Student: One glutamate on the target, the late competence development protein, sits among a cluster of the minibinder's lysines.

The target sequence is: MIKNYMEVIVDDLFPTIIDEYMDICKCDKCIDDIKAIALNNLEPIYVVSEKGNMYAKSNELNVQFRTDVIKELTEAIEIVSQNPRH

The starting binder is: SRKLLKIYFKYVLSKLQEILDESDYLSNAEMRQHFKNILNAHQKFEDIIKKDKDASRIMSKMAKIIGGTSGKVKDVVKDLIKLAKKLIKKLDQ

In silico complex, binder last:
């Protein structure tokens, strides 16, 4: 299976980041909008989902990718929370 | 924004605690590479960090500690953890 590794990171970090926002809408539509905006601002990294592709990521690159996701998710949350489309 | 910085430095804190927990199995060179990776990642937040007085001050202290050549690398991790916790607490205000 081919997958965008950035989707994996977004899904991993999303609960931690969203918990910092107490007064925003967290319905499924707002969550989908947040993730879509963030992913559209992240360069995709396509990997094969087998065990072999996980060693291709260094700790250096993983820290960089997670930092990029933190930035884009937080910015996306602030956009959607101010203008929900639900 | 201060919330973005708080979220970022909570991530930094979690990485530093992983390094400390694994410190008995890591070489000094491996630990120093982890410190460099953390410093390099902050470039995405450099403009936001510069605008925040507390974040600038703490980041400058962290960079100075990482650049130092004396002492045990494990003590460096502990000092970095203290600084990250201090910044997170200030960002909560």
């Amino acid at each position: 299976m081919i997958k965008n590794y950035m989707e994996v990171i977004v899904d991993d970090l999303f609960p931690t980041i969203i918990d910092e926002y107490m007064d925003i809408c967290k319905c499924d539509k707002c969550i989908d909008d947040i993730k879509a905006i963030a992913l559209n601002n992240l360069e995709p990294i396509y990997v094969v989902s087998e065990k072999g592709n996980m060693y291709a990521k260094s700790n250096e690159l993983n820290v960089q990718f997670r930092t990029d996701v933190i930035k884009e998710l937080t910015e996306a949350i602030e956009i959607v929370s101010q203008n929900p489309r639900h | 924004s201060r919330k973005l910085l708080k979220i970022y430095f909570k991530y930094v804190l979690s990485k530093l605690q992983e390094i400390l927990d694994e410190s008995d199995y890591l070489s000094n060179a491996e630990m120093r590479q982890h410190f460099k990776n953390i410093l390099n990642a902050h470039q995405k937040f450099e403009d936001i960090i510069k605008k925040d007085k507390d974040a600038s001050r703490i980041m400058s202290k962290m960079a100075k500690i990482i650049g130092g050549t004396s002492g045990k690398v494990k003590d460096v991790v502990k000092d970095l953890i203290k600084l990250a916790k201090k910044l997170i607490k200030k960002l909560d205000q």

How do they meet?

Tutor: Every structure and binding effect here is computed, not measured. That glutamate is the target's Glu20. The binder's first helix reaches it with Lys3, Lys6, Ile7 and Lys10. Both the first and second helices also lie against the target helix carrying Asn59 through Glu78.

Student: Call the best design so far the parent. What does arginine in place of the binder's Lys3 do?

Tutor: The mutant scores level with the parent, so lysine stays. Either long, basic side chain rests against the target's Glu20 and Tyr21 and hydrogen-bonds to the Glu20 backbone.

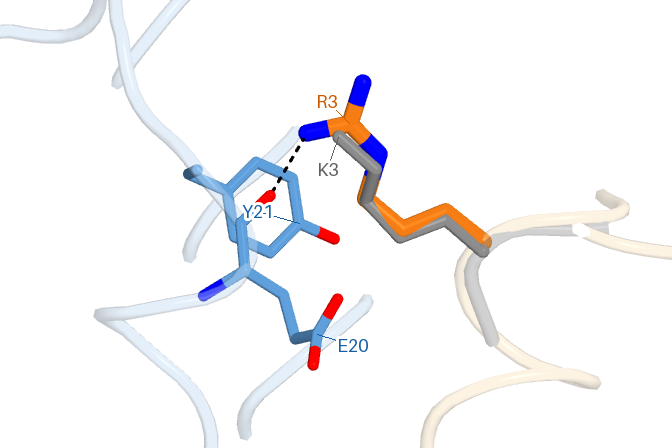
Arginine (orange) in place of Lys3 (gray), with the target's Glu20 and Tyr21 in blue. In every panel, a dashed line is a polar contact in that particular model; the discussion ignores those that don't recur across predictions.

Student: And glycine in place of Lys3?

Tutor: That is predicted to weaken binding greatly. No reliable bound arrangement emerges, plausibly because glycine has no side chain to reach the target and can destabilize a helix.

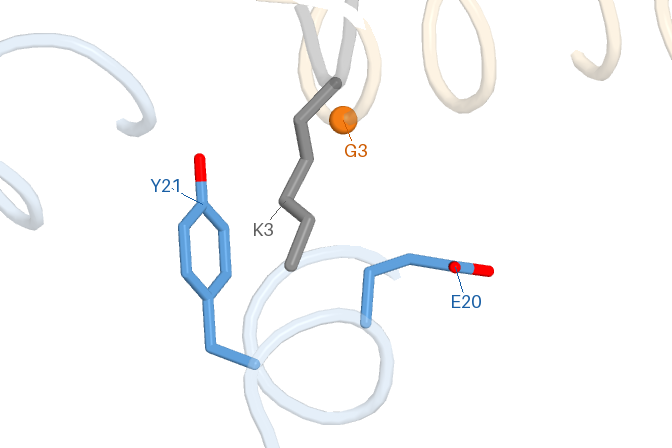
Glycine in place of Lys3, near the target's Glu20 and Tyr21.

Student: Serine in place of His42, in the second helix?

Tutor: The modelled interface improves greatly, and this becomes the parent. Neither residue holds a lasting target contact, so the effect may be indirect. The binder's neighboring Ala41 now meets the target's Val63 and Gln64, and its Lys6 settles against Glu20.

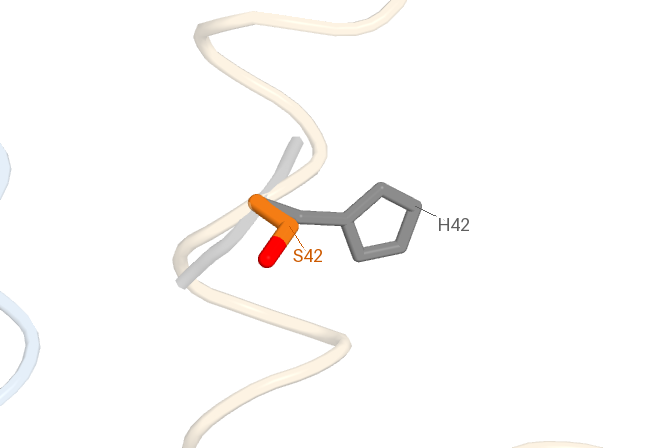
Serine in place of His42, with no target residue close enough to show.

Student: What about glutamine in place of Leu4, in the first helix?

Tutor: This swap is expected to enhance affinity and is kept. Leucine simply leans on the target's Thr74. Glutamine does too, but also hydrogen-bonds to Thr74 and Glu75 and touches Glu78, so an amide seems better suited to this polar patch. The binder's Ser1 and Asn37 gain hydrogen bonds to Glu78 and Asn59, respectively, though its Lys44 loses a salt bridge to Asp68.

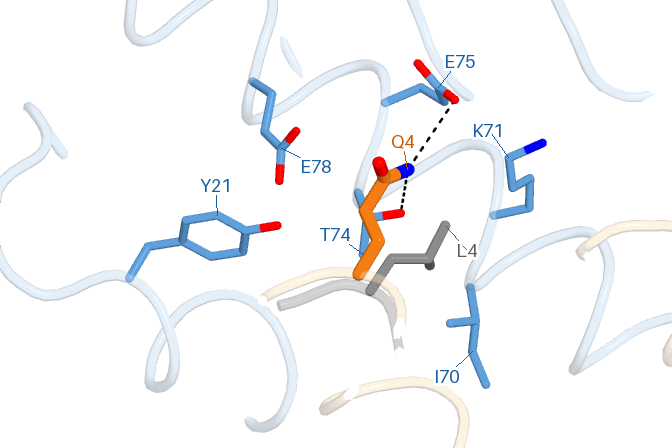
Glutamine in place of Leu4, near the target's Thr74, Glu75 and Glu78.

Student: Suppose leucine goes in place of Gln4, glutamate in place of both Leu26 and Ala29, and lysine in place of Asp79?

Tutor: That mutant scores far below the parent. The hydrogen bonds from the binder's Gln4, Ser1 and Asn37 disappear. The other swaps lie away from the interface but might affect the fold, so leucine cannot take all the blame.

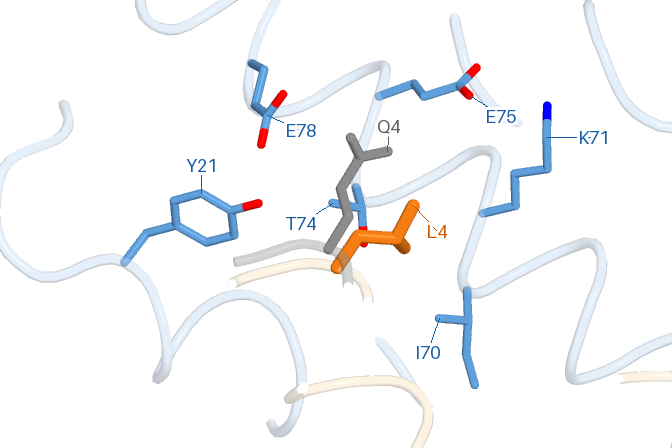
Leucine in place of Gln4, near the target's Thr74, Glu75 and Glu78.

Student: How does arginine in place of Lys3 fare in the current parent?

Tutor: Predicted binding is essentially unchanged, as are the contacts with the target's Glu20 and Tyr21. The parent stands.

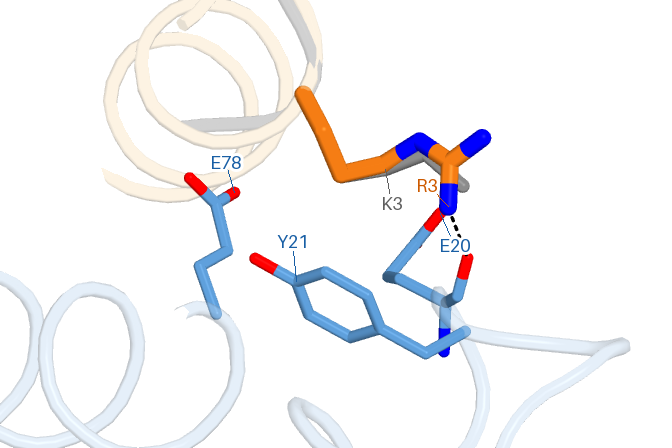
Arginine in place of Lys3, with the target's Glu20, Tyr21 and Glu78.

Student: Take threonine in place of Ser1, arginine in place of Gln4, glutamine in place of Lys44 and leucine in place of Phe45. What happens?

Tutor: The modelled interface deteriorates sharply. Arg4 forms a salt bridge with the target's Glu75, but Thr1 only grazes Glu78. In the second helix, Gln44 gives up lysine's salt bridge to the target's Glu72, and the smaller Leu45 keeps Lys71 while losing Thr67 and Ile70. Together, these losses probably outweigh the new charge pair.

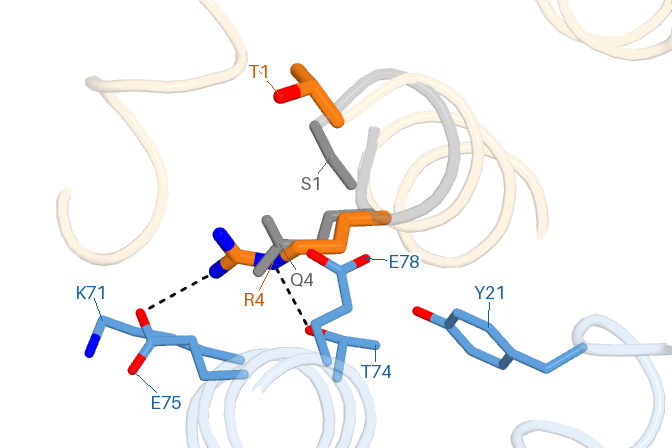
Arginine in place of Gln4 and threonine in place of Ser1, near the target's Thr74, Glu75 and Glu78.

Student: Phenylalanine in place of Tyr11, in the first helix?

Tutor: It scores about the same and is not adopted. The ring still lies against the target's Arg66 and Ile70 and adds Val63, suggesting that the hydroxyl is dispensable.

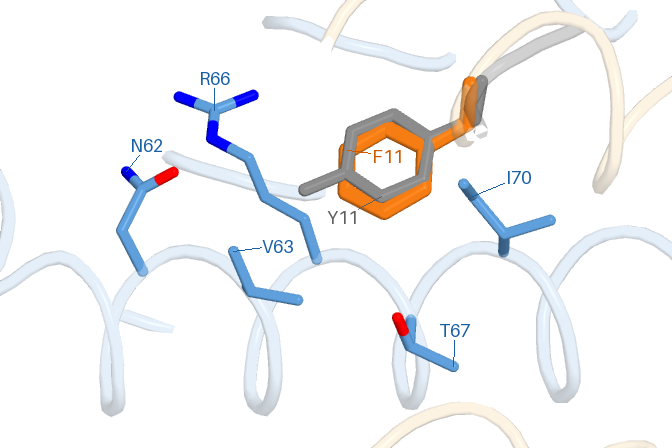
Phenylalanine in place of Tyr11, beside the target's Val63, Arg66 and Ile70.

Student: And that swap together with arginine in place of Lys3, alanine in place of Leu39 and aspartate in place of Gly71?

Tutor: Expected affinity holds steady, so the parent remains. Arg3 and Phe11 make the same contacts as they do singly. The binder's positions 39, in the second helix, and 71, in a loop, have no persistent target partner.

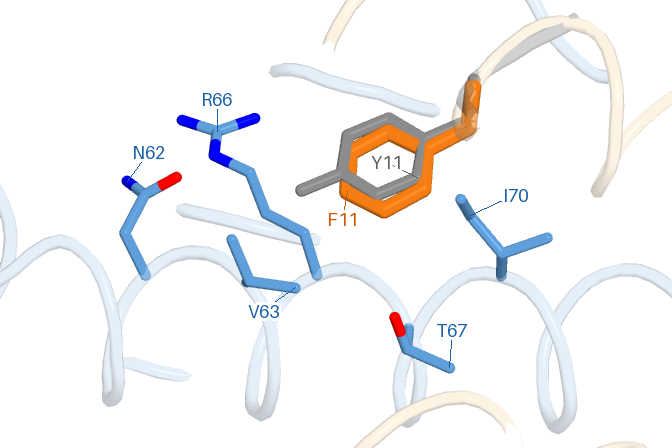
Phenylalanine in place of Tyr11 in the combined mutant, with the target's Val63, Arg66 and Ile70.

Student: What of tyrosine in place of Lys3, arginine in place of Asn37, serine in place of Lys44 and isoleucine in place of Phe45?

Tutor: Together they are expected to reduce affinity severely. Tyr3 loses the hydrogen bond to the target's Glu20 backbone, and Arg37 the one to Asn59. Short, neutral Ser44 misses the target's acidic Asp68 and Glu72, while Ile45 merely brushes Lys71. Their separate costs cannot be told apart.

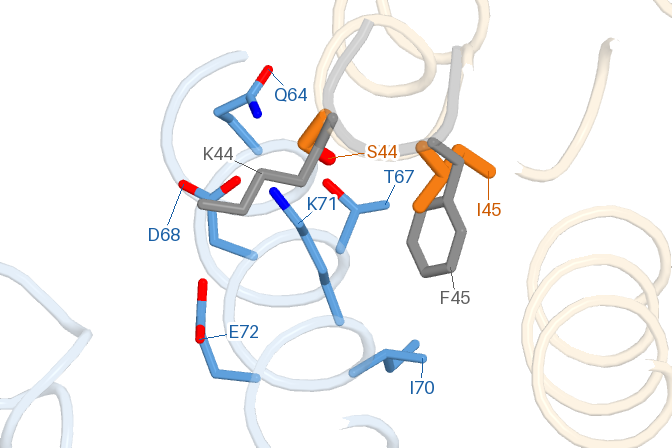
Serine in place of Lys44 and isoleucine in place of Phe45, near the target's Asp68, Lys71 and Glu72.

Student: Asparagine in place of Lys10?

Tutor: The mutant roughly ties with the parent, which stays. The salt bridge to the target's Glu20 fades to a faint touch. Perhaps that matters little because the binder's Lys6 already pairs with that glutamate.

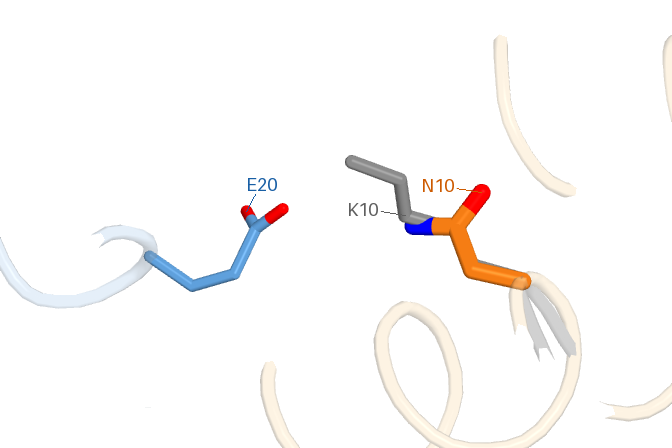
Asparagine in place of Lys10, near the target's Glu20.

Student: How about alanine in place of Tyr8, histidine in place of Lys10, and aspartate in place of both Tyr11 and Asn37?

Tutor: Binding is predicted to weaken greatly. Ala8 loses the ring's contact with the target's Thr67, His10 scarcely reaches Glu20, and Asp37 drops the hydrogen bond to Asn59. Asp11 does gain a salt bridge with the target's Arg66. Losing aromatic surface and putting an acid near the target's Glu60 are both plausible costs.

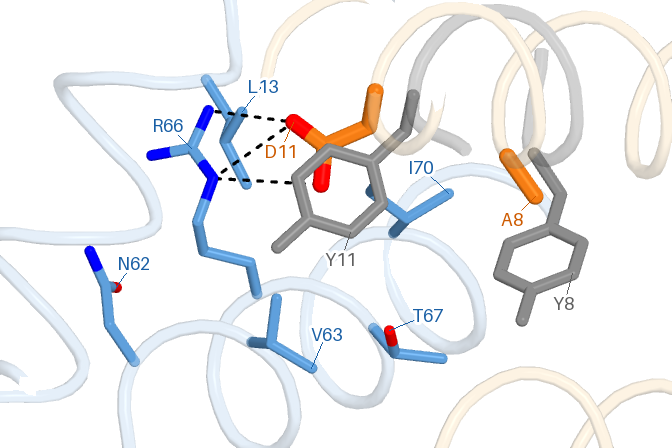
Aspartate in place of Tyr11 and alanine in place of Tyr8, near the target's Arg66, Thr67 and Ile70.

Student: Arginine in place of Lys44?

Tutor: The modelled interface is about as good as before, and lysine is retained. Arginine preserves the contacts with the target's Asp68, Lys71 and Glu72, and its added salt bridge to Asp68 brings no evident benefit.

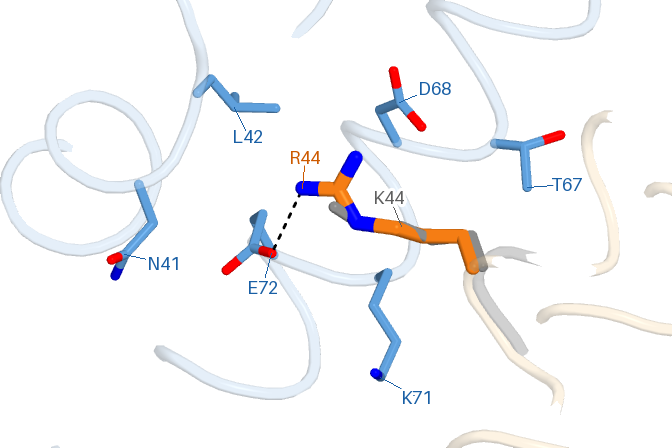
Arginine in place of Lys44, beside the target's Asp68, Lys71 and Glu72.

Student: What follows from arginine in place of both Lys3 and His34, leucine in place of Phe35 and serine in place of Asp92?

Tutor: This mutant scores above the parent and replaces it. The contacts do not explain why. Arg3 mirrors lysine, and Arg34, in the second helix, still touches the target's Asn59 but loses a hydrogen bond to it. Neighboring Leu35 and Ser92, in the fourth helix, have no stable target contact. No single swap can be credited.

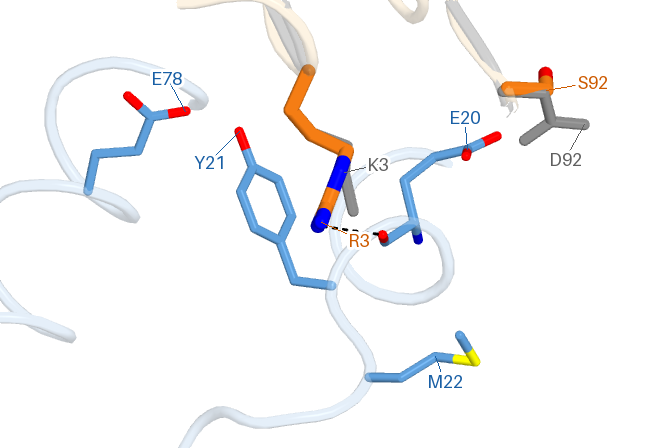
Arginine in place of Lys3 and serine in place of Asp92, with the target's Glu20 and Tyr21.

Student: With that parent, what does phenylalanine in place of Tyr11 do?

Tutor: Predicted affinity hardly moves, so tyrosine stays. Either ring covers the target's Arg66 and Ile70, with phenylalanine again reaching Val63.

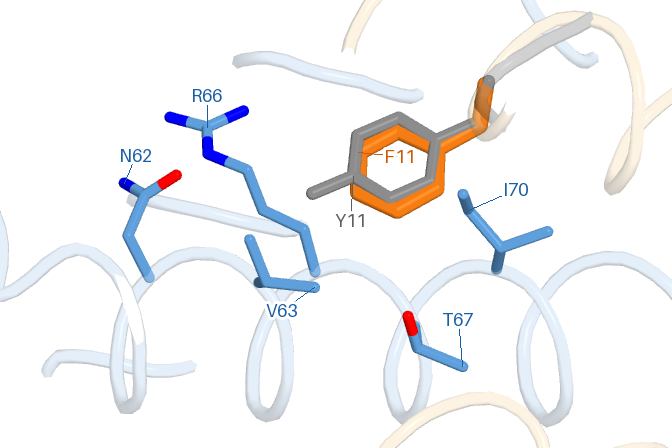
Phenylalanine in place of Tyr11, near the target's Val63, Arg66 and Ile70.

Student: And leucine in place of Gln4, by itself?

Tutor: It is predicted to weaken binding. Leucine still touches the target's Thr74 but cannot make glutamine's hydrogen bonds to Thr74 and Glu75, and the binder's Ser1 lets go of Glu78. This supports a preference for the amide here.

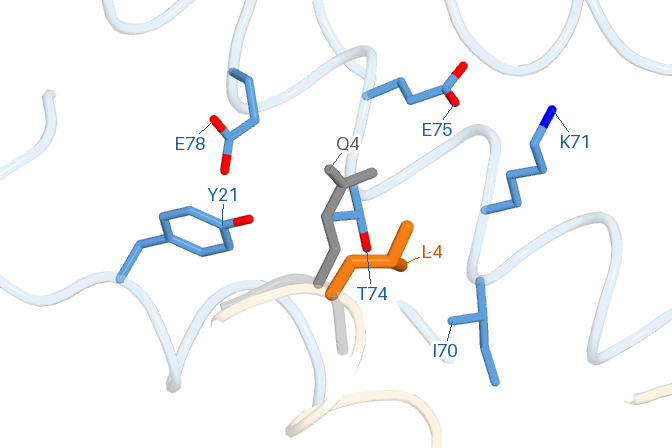
Leucine in place of Gln4, with the target's Thr74, Glu75 and Glu78.

Student: What about threonine in place of Ser1, histidine in place of Gln4, glutamate in place of Lys10 and arginine in place of Phe45?

Tutor: The mutant scores far below the parent. It cannot be placed reliably on the target, so any explanation is tentative. The binder's Glu10 may repel the target's Glu20, and Arg45 would put positive charge near the target's Lys71, where a nonpolar ring sits in the parent.

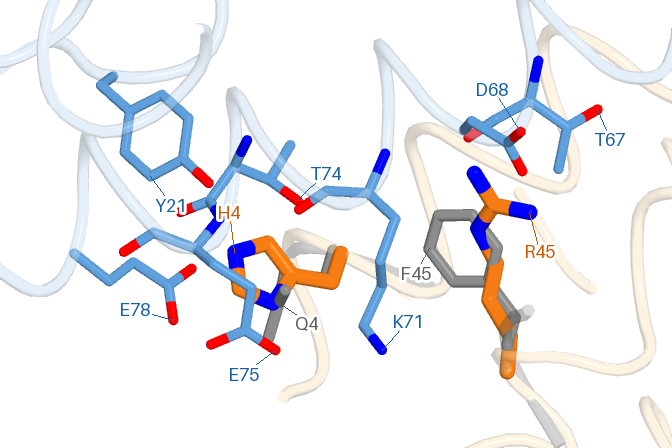
Histidine in place of Gln4 and arginine in place of Phe45, overlaid on the parent's pose near the target's Thr67, Lys71, Thr74 and Glu75.

Student: Which design comes out best overall?

Tutor: The best is the standing parent: SRRQLKIYFKYVLSKLQEILDESDYLSNAEMRQRLKNILNASQKFEDIIKKDKDASRIMSKMAKIIGGTSGKVKDVVKDLIKLAKKLIKKLSQ

It carries Arg3, Gln4, Arg34, Leu35, Ser42 and Ser92, scores far above the start, and has a confidently predicted interface.

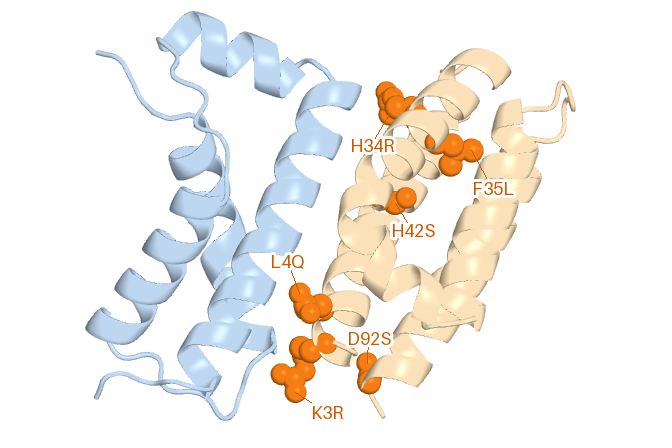
The final complex, with the target pale blue, the binder pale orange and side chains that differ from the start as orange spheres.

Student: So what does this target want from a binder?

Tutor: On the binder's first helix, the predictions favor lysine or arginine at position 3 against the target's Glu20 and Tyr21, and glutamine at 4 for Thr74 and Glu75. Tyrosine or phenylalanine serves at 11, over Arg66 and Ile70, while the salt bridge from 10 appears optional. On the second helix, they strongly favor serine over histidine at 42, despite its lack of direct contact.

With less certainty, since the losses come from combined swaps, they favor keeping Tyr8 and Asn37, a long basic side chain at 44 near the target's Asp68 and Glu72, and phenylalanine at 45 against Thr67, Ile70 and Lys71. They argue against glycine at 3, leucine at 4, and combinations that strip the interface of its aromatic rings.